Our target is a cadherin domain of human Protocadherin Fat 4. The site we are looking at is a face of beta strands bordered by loops, with a mix of hydrophobic, polar and charged side chains.

Here is the target: PDPSIVVTFKEDSSSGRQVILDTATDSDIGSNGVDHRSYRIIRGNEAGRFRLDITLNPSGEGAFLHLVSKGGLDREVTPQYQLLVEVEDKGEPKRRGYLQVNVTVQDINDNPPVF

And here is our starting design, a helical minibinder of 78 residues: SDRLLERIAIRAMNTAFDYPEMADEVGRIILMIAEYYRRRGNVKRGLFYIRVIIKRFKVSPDLYNEAMRRVRLYEREQ

Co-folded model of the target and the binder:
């Protein structure tokens, strides 16, 4: 199957909480380079709880892809989301890559990581 | 490698999003990565990392001002 990652959001309802995703730029979309402006969520976001934001290098050399909560996450209503993110290359015809993003909604009182 | 540093930065930044009290520590790590790229002649990639701090993090005023100072310094070097 396509690459997949797991990310966690606390069920804090505030809009703007975010997680930066590993991008699919590593290898898998083809030789023409990634169009970092083409990322979109194509499945799993029917309730509209998430959006994508991009931080672009002005030179086009890289991007950080942000998955941003729009609020309303409630573990007792929806504890998990399975989002499918699509990206295109810069080729003609365009090739597409996919990343499965499995969101876990966690209890608001999570402990910080122990080092 | 560029990819290793990117993964380190992503993991640190995501920790700071979950634990905002670590934002300054993470911001300082990102500034170190930015300075690494500047010293190797890749000022544009350094600016990329610093702008994430400014745009996406709520760091202390002191760290924000340092990040802004470095943006101005790096821009003069482009």

Every structure and outcome here is a computed prediction, with no experiment to confirm it. Each variant is made from the best design so far, which we call the template.

## Variant 1: Met22→Val + Arg45→Leu

In the prediction, the Met22→Val + Arg45→Leu variant looks like neither a better nor a worse binder than the template. Binder position 22, in a loop, makes no steady contact with either side chain. On helix 3, Arg45 only grazes the target's Asn57 and Glu61, and leucine grazes just Asn57, so there seems little to lose.

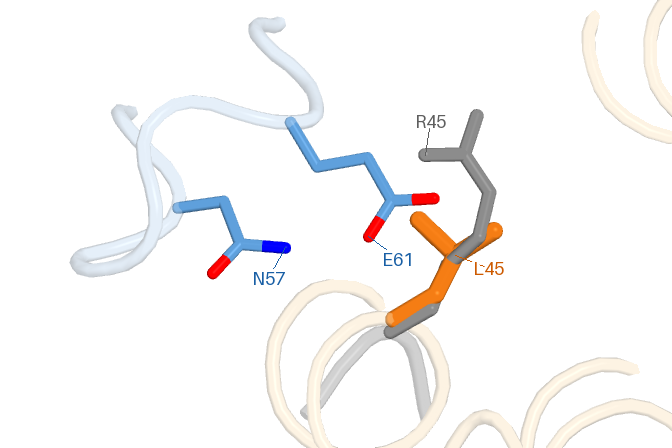
Arg45→Leu beside target Asn57 and Glu61, with the old side chain gray, the new one orange and target residues blue. The close-ups each come from a single predicted structure, whose polar contacts are dashed; the text follows the consensus of the predictions, so the two can differ.

## Variant 2: Arg7→Lys

The Arg7→Lys form is predicted to grip the target about as tightly. On helix 1, the arginine has no steady partner, while lysine forms a salt bridge with target Asp22. Binder Asp18 also pairs with target Arg17. These pairs bring no clear benefit, perhaps because water competes for the charges.

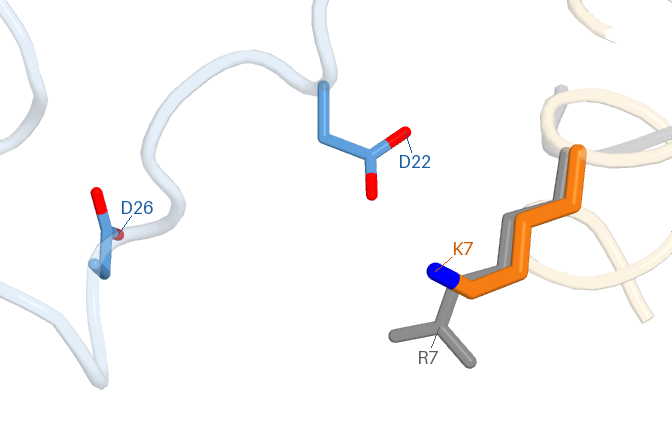
Arg7→Lys beside target Asp22 and Asp26.

## Variant 3: Arg56→Phe

Predicted affinity after Arg56→Phe stands far above the template's. The arginine, on helix 3, lies against target Asp53 and His66, with a salt bridge to Asp53 and a hydrogen bond to target Thr55. Phenylalanine keeps only the His66 contact. Why would that help? Plausibly, an aromatic ring suits the histidine and costs less to pull out of water than a charge. This variant becomes the template.

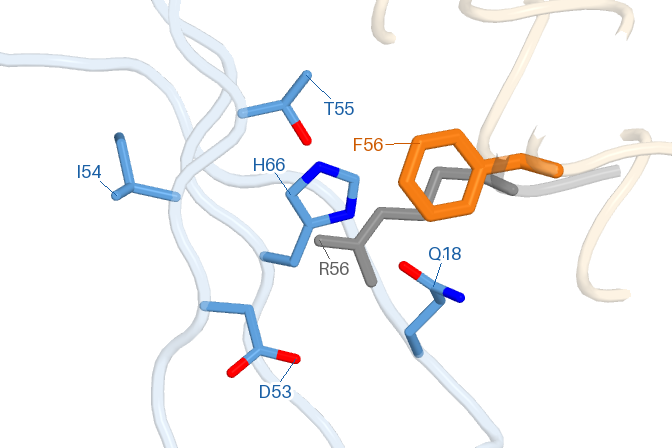
Arg56→Phe with target Asp53, Thr55 and His66.

## Variant 4: Phe17→Leu

As modelled, the Phe17→Leu variant looks like a worse binder than the template. Both side chains reach from helix 1 to target Gln18 and Ile20, but binder Asn14 loses its packing against target Val19, and binder Tyr19 leaves target Pro113. The broader ring may help seat its neighbours.

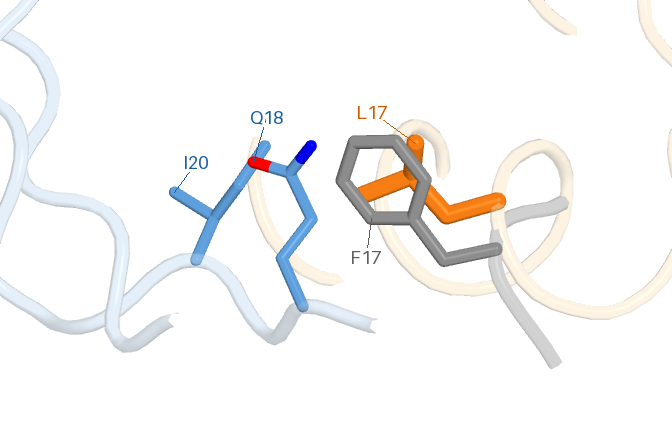
Phe17→Leu against target Gln18 and Ile20.

## Variant 5: Asp18→Leu

The Asp18→Leu form is expected to grip the target far more tightly. At the end of helix 1, the template's aspartate only brushes target Lys10. Leucine rests against target Thr8 and Lys10, with a backbone hydrogen bond to the latter, and binder Tyr19 settles onto that lysine too. Much of a lysine is hydrocarbon, which probably explains why a nonpolar partner suits it. We carry this edit forward.

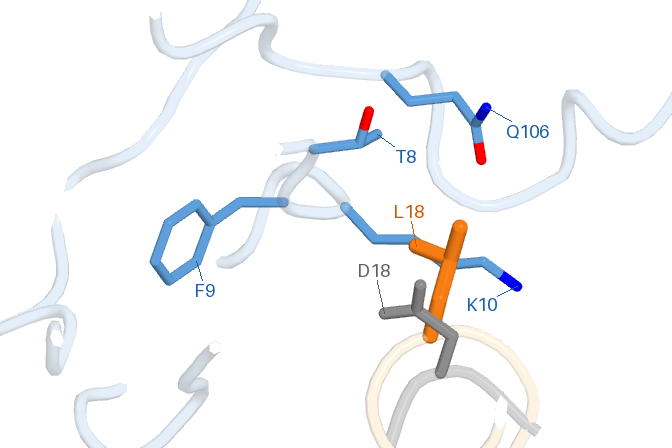
Asp18→Leu with target Thr8, Phe9 and Lys10.

## Variant 6: Phe48→Tyr

Computed affinity after Phe48→Tyr falls far below the template's. On helix 3, Phe48 nestles among target Thr55, Leu56, Asn57, Gly62, Ala63 and Phe64. Tyrosine retains only Phe64, and binder Arg3 and Ile10 lose contacts as well. Apparently this niche cannot take the added hydroxyl without shifting the binder.

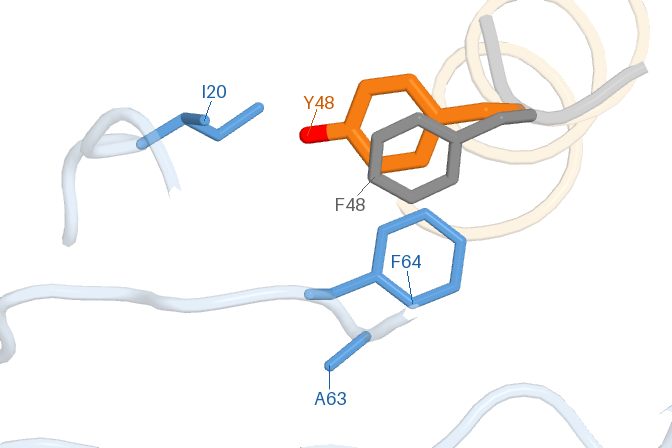
Phe48→Tyr with target Ile20, Ala63 and Phe64, the old binder overlaid on the new pose.

## Variant 7: Asn14→Met

The Asn14→Met variant looks like a far worse binder in the prediction. Asn14, on helix 1, touches target Val19 and Ile20 and hydrogen-bonds to the Ile20 backbone. Methionine lacks the amide for that bond, a likely cause, but the variant cannot be placed reliably enough to read its contacts.

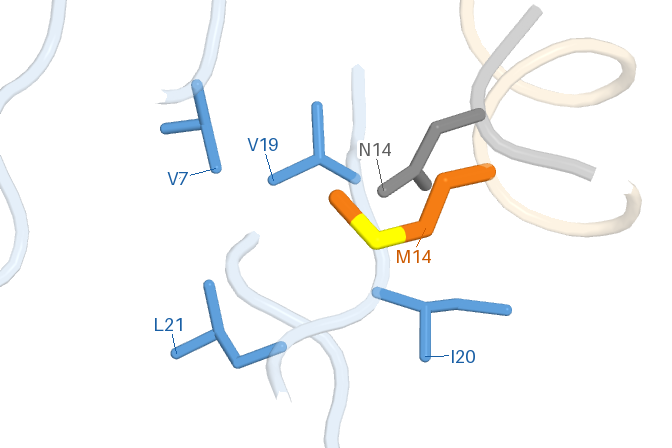
Asn14→Met near target Val19 and Ile20, the variant overlaid on the earlier design's pose.

## Variant 8: Glu6→Asp + Phe48→Lys

With Glu6→Asp + Phe48→Lys, the binder's modelled grip is far looser. Glu6, on helix 1, skims target Thr23, Ala63 and Phe64, whereas aspartate has no steady contact. Binder Lys48 keeps target Ala63 and Phe64 and bonds to the Ala63 backbone, but abandons the rest of the niche. A new salt bridge from binder Lys44 to target Glu61 does not compensate. Either edit could be responsible.

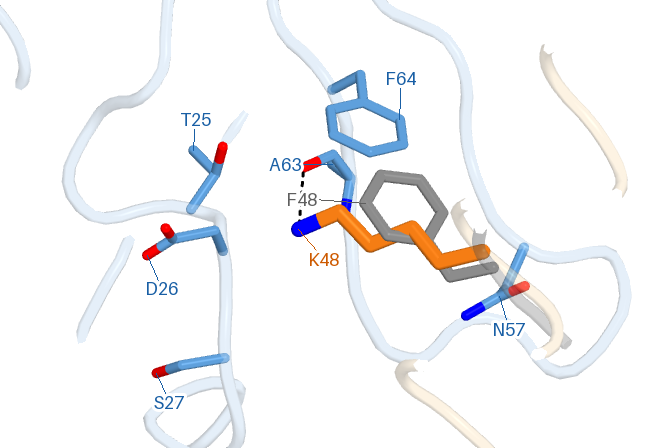
Phe48→Lys with target Asn57, Ala63 and Phe64, the old binder overlaid on the new pose.

## Variant 9: Glu6→Ile + Phe17→Leu

Predicted affinity after Glu6→Ile + Phe17→Leu stands below the template's. Isoleucine loses the glutamate's light contacts, leucine still meets target Gln18 and Ile20, and binder Arg3 loses its hydrogen bond to target Thr23. Phe17→Leu alone is unfavorable on an earlier template, so isoleucine's share is unclear.

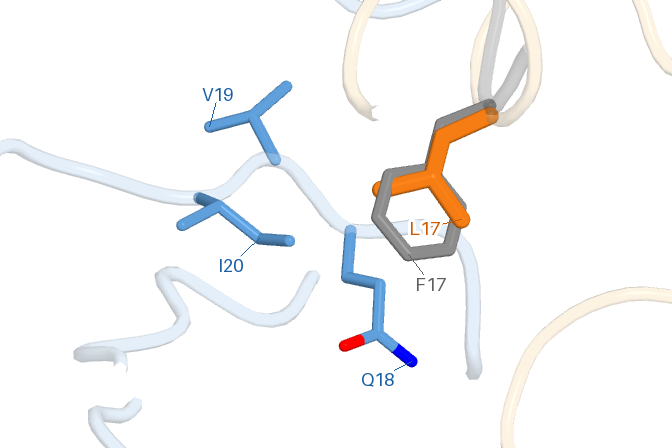
Phe17→Leu with target Gln18, Val19 and Ile20.

## Variant 10: Asn14→His + Lys44→Gln

The Asn14→His + Lys44→Gln variant is predicted to be a far worse binder. In the template, Asn14 bonds to the backbone of target Ile20, and Lys44, on helix 3, touches target Ser59. The variant has no trustworthy placement. That echoes Asn14→Met and casts suspicion on the bulkier histidine, though glutamine may contribute.

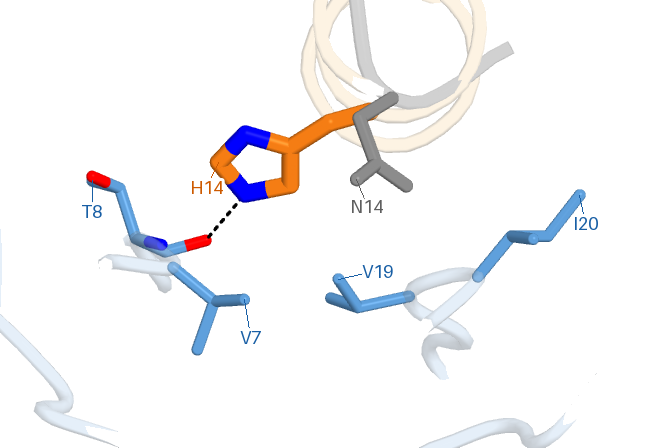
Asn14→His near target Val19 and Ile20.

## Variant 11: Arg3→Ile

The Arg3→Ile form is computed to hold the target far less tightly. From the start of helix 1, arginine bonds to the backbone of target Thr23, leans on target Thr25 and forms a salt bridge with target Asp28. Isoleucine makes no lasting contact, presumably lacking both the reach and the charge.

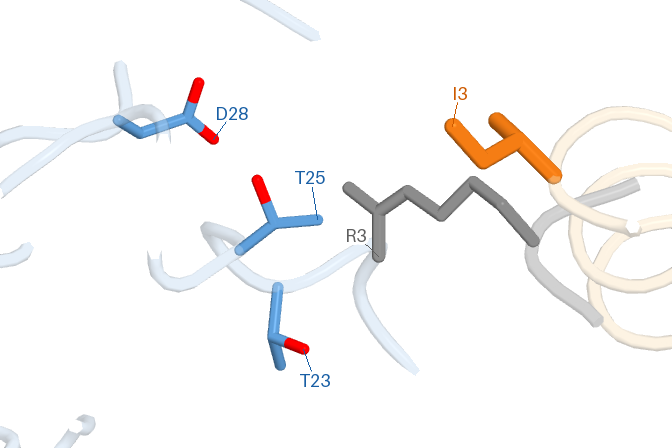
Arg3→Ile with target Thr23, Thr25 and Asp28.

## Variant 12: Leu18→Pro + Phe48→Trp

Expected affinity after Leu18→Pro + Phe48→Trp lies far below the template's. Proline gives up target Thr8 and Lys10 and merely grazes target Arg17. Tryptophan keeps target Asn57, Ala63 and Phe64 but loses Thr55, Leu56 and Gly62. Proline may distort the helix end and tryptophan may be too large, but we cannot separate the effects.

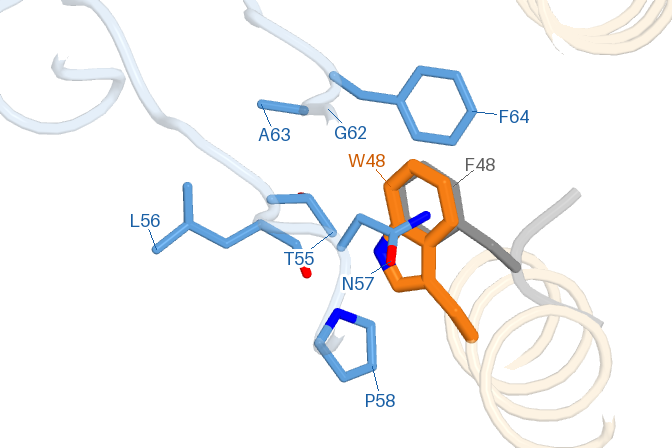
Phe48→Trp with target Thr55, Asn57, Ala63 and Phe64.

## Variant 13: Ile10→Val + Tyr19→Gln

As modelled, the Ile10→Val + Tyr19→Gln variant looks like a far worse binder. Ile10, on helix 1, spans target Ile20 and Phe64, while the shorter valine reaches only Ile20. In the following binder loop, Tyr19 lies against target Lys10 and Asn111, while glutamine just brushes target Pro112. Binder Arg3 also loses its hydrogen bond. Both edits thin the packing, so both may matter.

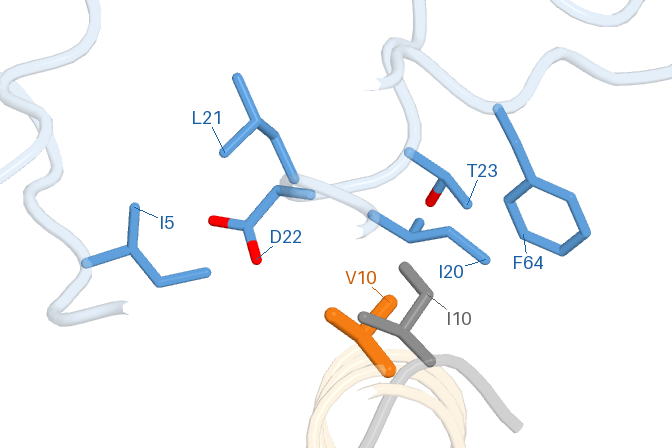
Ile10→Val with target Ile20 and Phe64.

## Variant 14: Phe48→Ile

The Phe48→Ile form has a far weaker predicted grip. Of the ring's target partners, isoleucine keeps only Asn57 and Phe64. Binder Ile10 also slips off target Phe64, and binder Lys44 off target Ser59. Hydrophobicity alone seems insufficient here without the flat ring's shape.

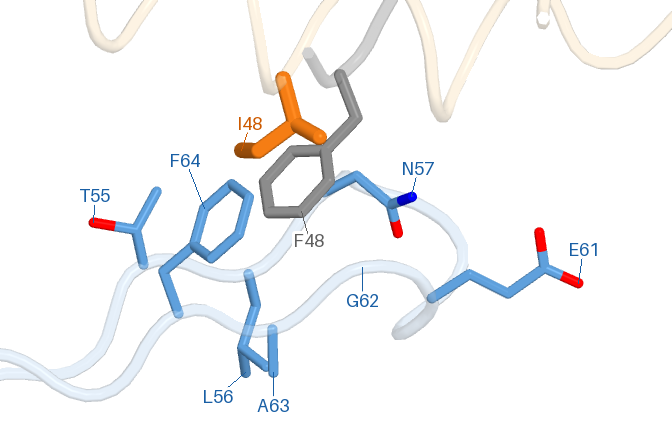
Phe48→Ile with target Thr55, Leu56, Asn57 and Phe64.

## Variant 15: Glu6→Phe

Computed affinity after Glu6→Phe stands below the template's. The ring packs against target Phe64, which glutamate only skims, and binder Arg3 gains a salt bridge to target Asp22. These added contacts do not explain the decline.

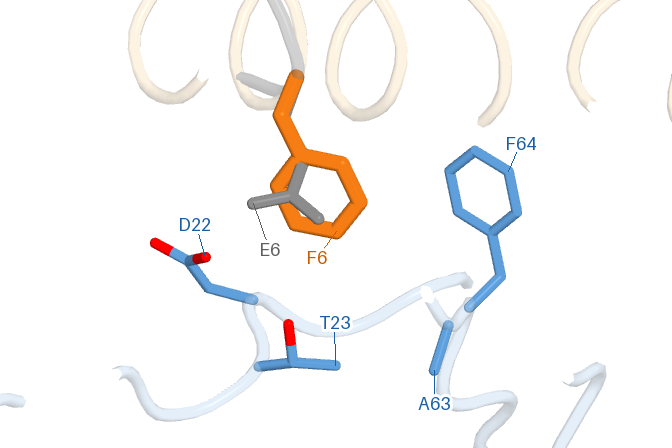
Glu6→Phe with target Asp22, Thr23, Ala63 and Phe64.

## Variant 16: Glu6→Asp

The Glu6→Asp variant looks like a far worse binder in the prediction. Aspartate keeps the charge but is one carbon shorter, and of the glutamate's light contacts only target Thr23 remains. Binder Arg3 loses its bond to that threonine, binder Ile10 trades target Phe64 for Asp22, and binder Phe48 leaves target Leu56. Meanwhile, binder Thr15 and Val26 meet target Phe115, suggesting that a small edit moves the whole binder.

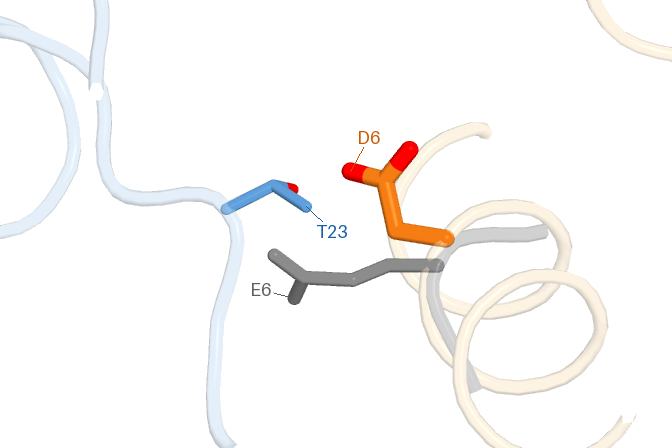
Glu6→Asp beside target Thr23, the old binder overlaid on the new pose.

## Variant 17: Met13→Ile + Phe48→Tyr

The Met13→Ile + Phe48→Tyr form is expected to grip far less tightly. Met13, on helix 1, covers target Ile20 and Phe64, while isoleucine reaches only Ile20. Tyrosine again keeps only target Phe64, and binder Arg3, Ile10 and Asn14 lose contacts. Since Phe48→Tyr alone causes a large drop, we cannot judge Met13→Ile separately.

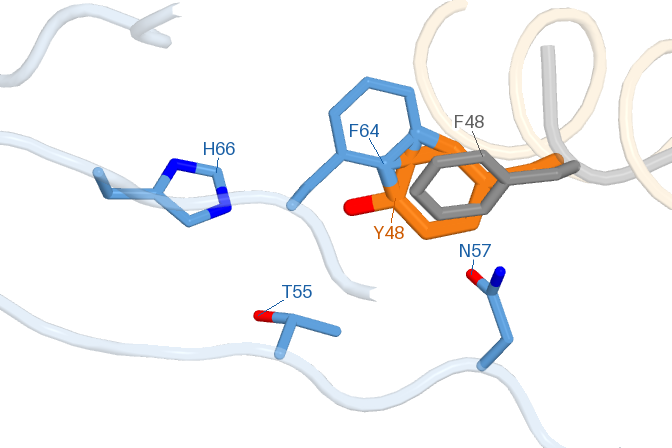
Phe48→Tyr with target Thr55, Asn57 and Phe64, the old binder overlaid on the new pose.

## Variant 18: Leu18→Met

Predicted affinity after Leu18→Met stands about level with the template's. Methionine preserves the packing against target Thr8 and Lys10 and the backbone hydrogen bond, although binder Tyr19 comes off that lysine. Either nonpolar side chain seems to serve, and the template keeps leucine.

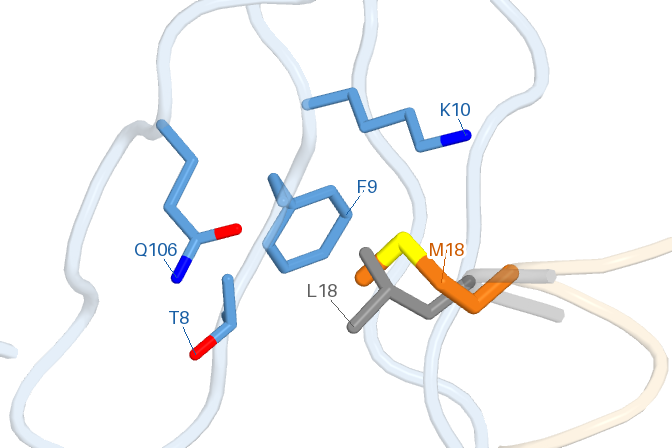
Leu18→Met with target Thr8, Phe9 and Lys10.

## Variant 19: Glu6→Arg + Val59→Leu

As modelled, the Glu6→Arg + Val59→Leu variant looks like a better binder than the template. Where glutamate only skims the surface, arginine lies against target Thr25 and Phe64 and hydrogen-bonds to the backbone of target Ala63. Binder position 59, in a loop, has no steady contact before or after. Binder Ile10 gains target Asp22 and binder Phe56 gains target Gln18, while binder Arg3 loses its bond to target Thr23. The contacts point toward the arginine, but neither edit is tested alone. We keep both.

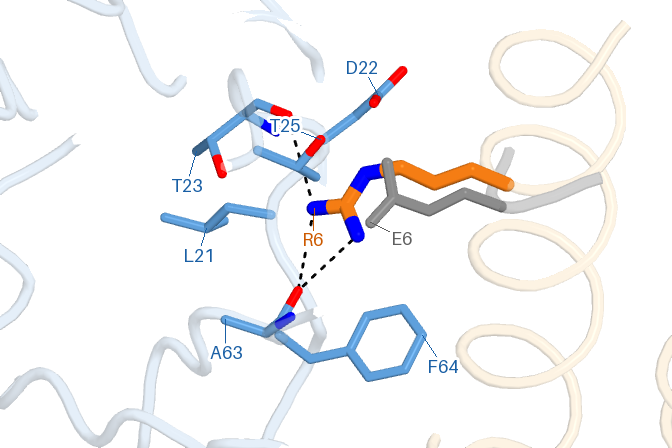
Glu6→Arg with target Thr23, Thr25, Ala63 and Phe64.

## What this target wants

The best design overall carries Glu6→Arg + Asp18→Leu + Arg56→Phe + Val59→Leu. It is predicted to bind far better than the start, with a confidently modelled interface.

Here is its sequence: SDRLLRRIAIRAMNTAFLYPEMADEVGRIILMIAEYYRRRGNVKRGLFYIRVIIKFFKLSPDLYNEAMRRVRLYEREQ

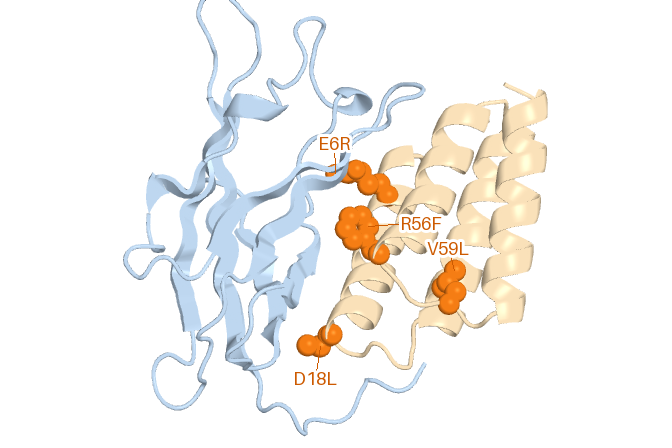
The whole final complex, with the target pale blue, the binder pale orange and side chains that differ from the start as orange spheres.

The predictions favor a hydrophobic center over target Ile20 and Phe64, supplied by binder Ile10, Met13, Phe17, Phe48, Tyr49 and Val52. Phenylalanine fits binder position 48 better than tyrosine or isoleucine, and variants carrying lysine or tryptophan there also fare badly. At position 17, the ring is preferred to leucine.

Beside that center, the largest predicted gains come from replacing charges with nonpolar groups: phenylalanine at binder position 56 against target His66, and leucine at binder position 18 against target Thr8 and Lys10, where methionine does about as well.

The favored polar side chains reach the target's backbone. Binder Asn14 bonds to target Ile20, and binder Arg6, which arrives together with Leu59, bonds to target Ala63. Position 6 seems to prefer a long polar side chain to a short or hydrophobic one. Binder Arg3 matters while position 6 is glutamate, although it is absent from the final interface.

Finally, the predictions argue against replacing binder Asn14 or Phe48, trimming the central packing, or assuming that an extra salt bridge will help. Even edits as modest as Glu6→Asp and Phe48→Tyr can carry a large predicted cost.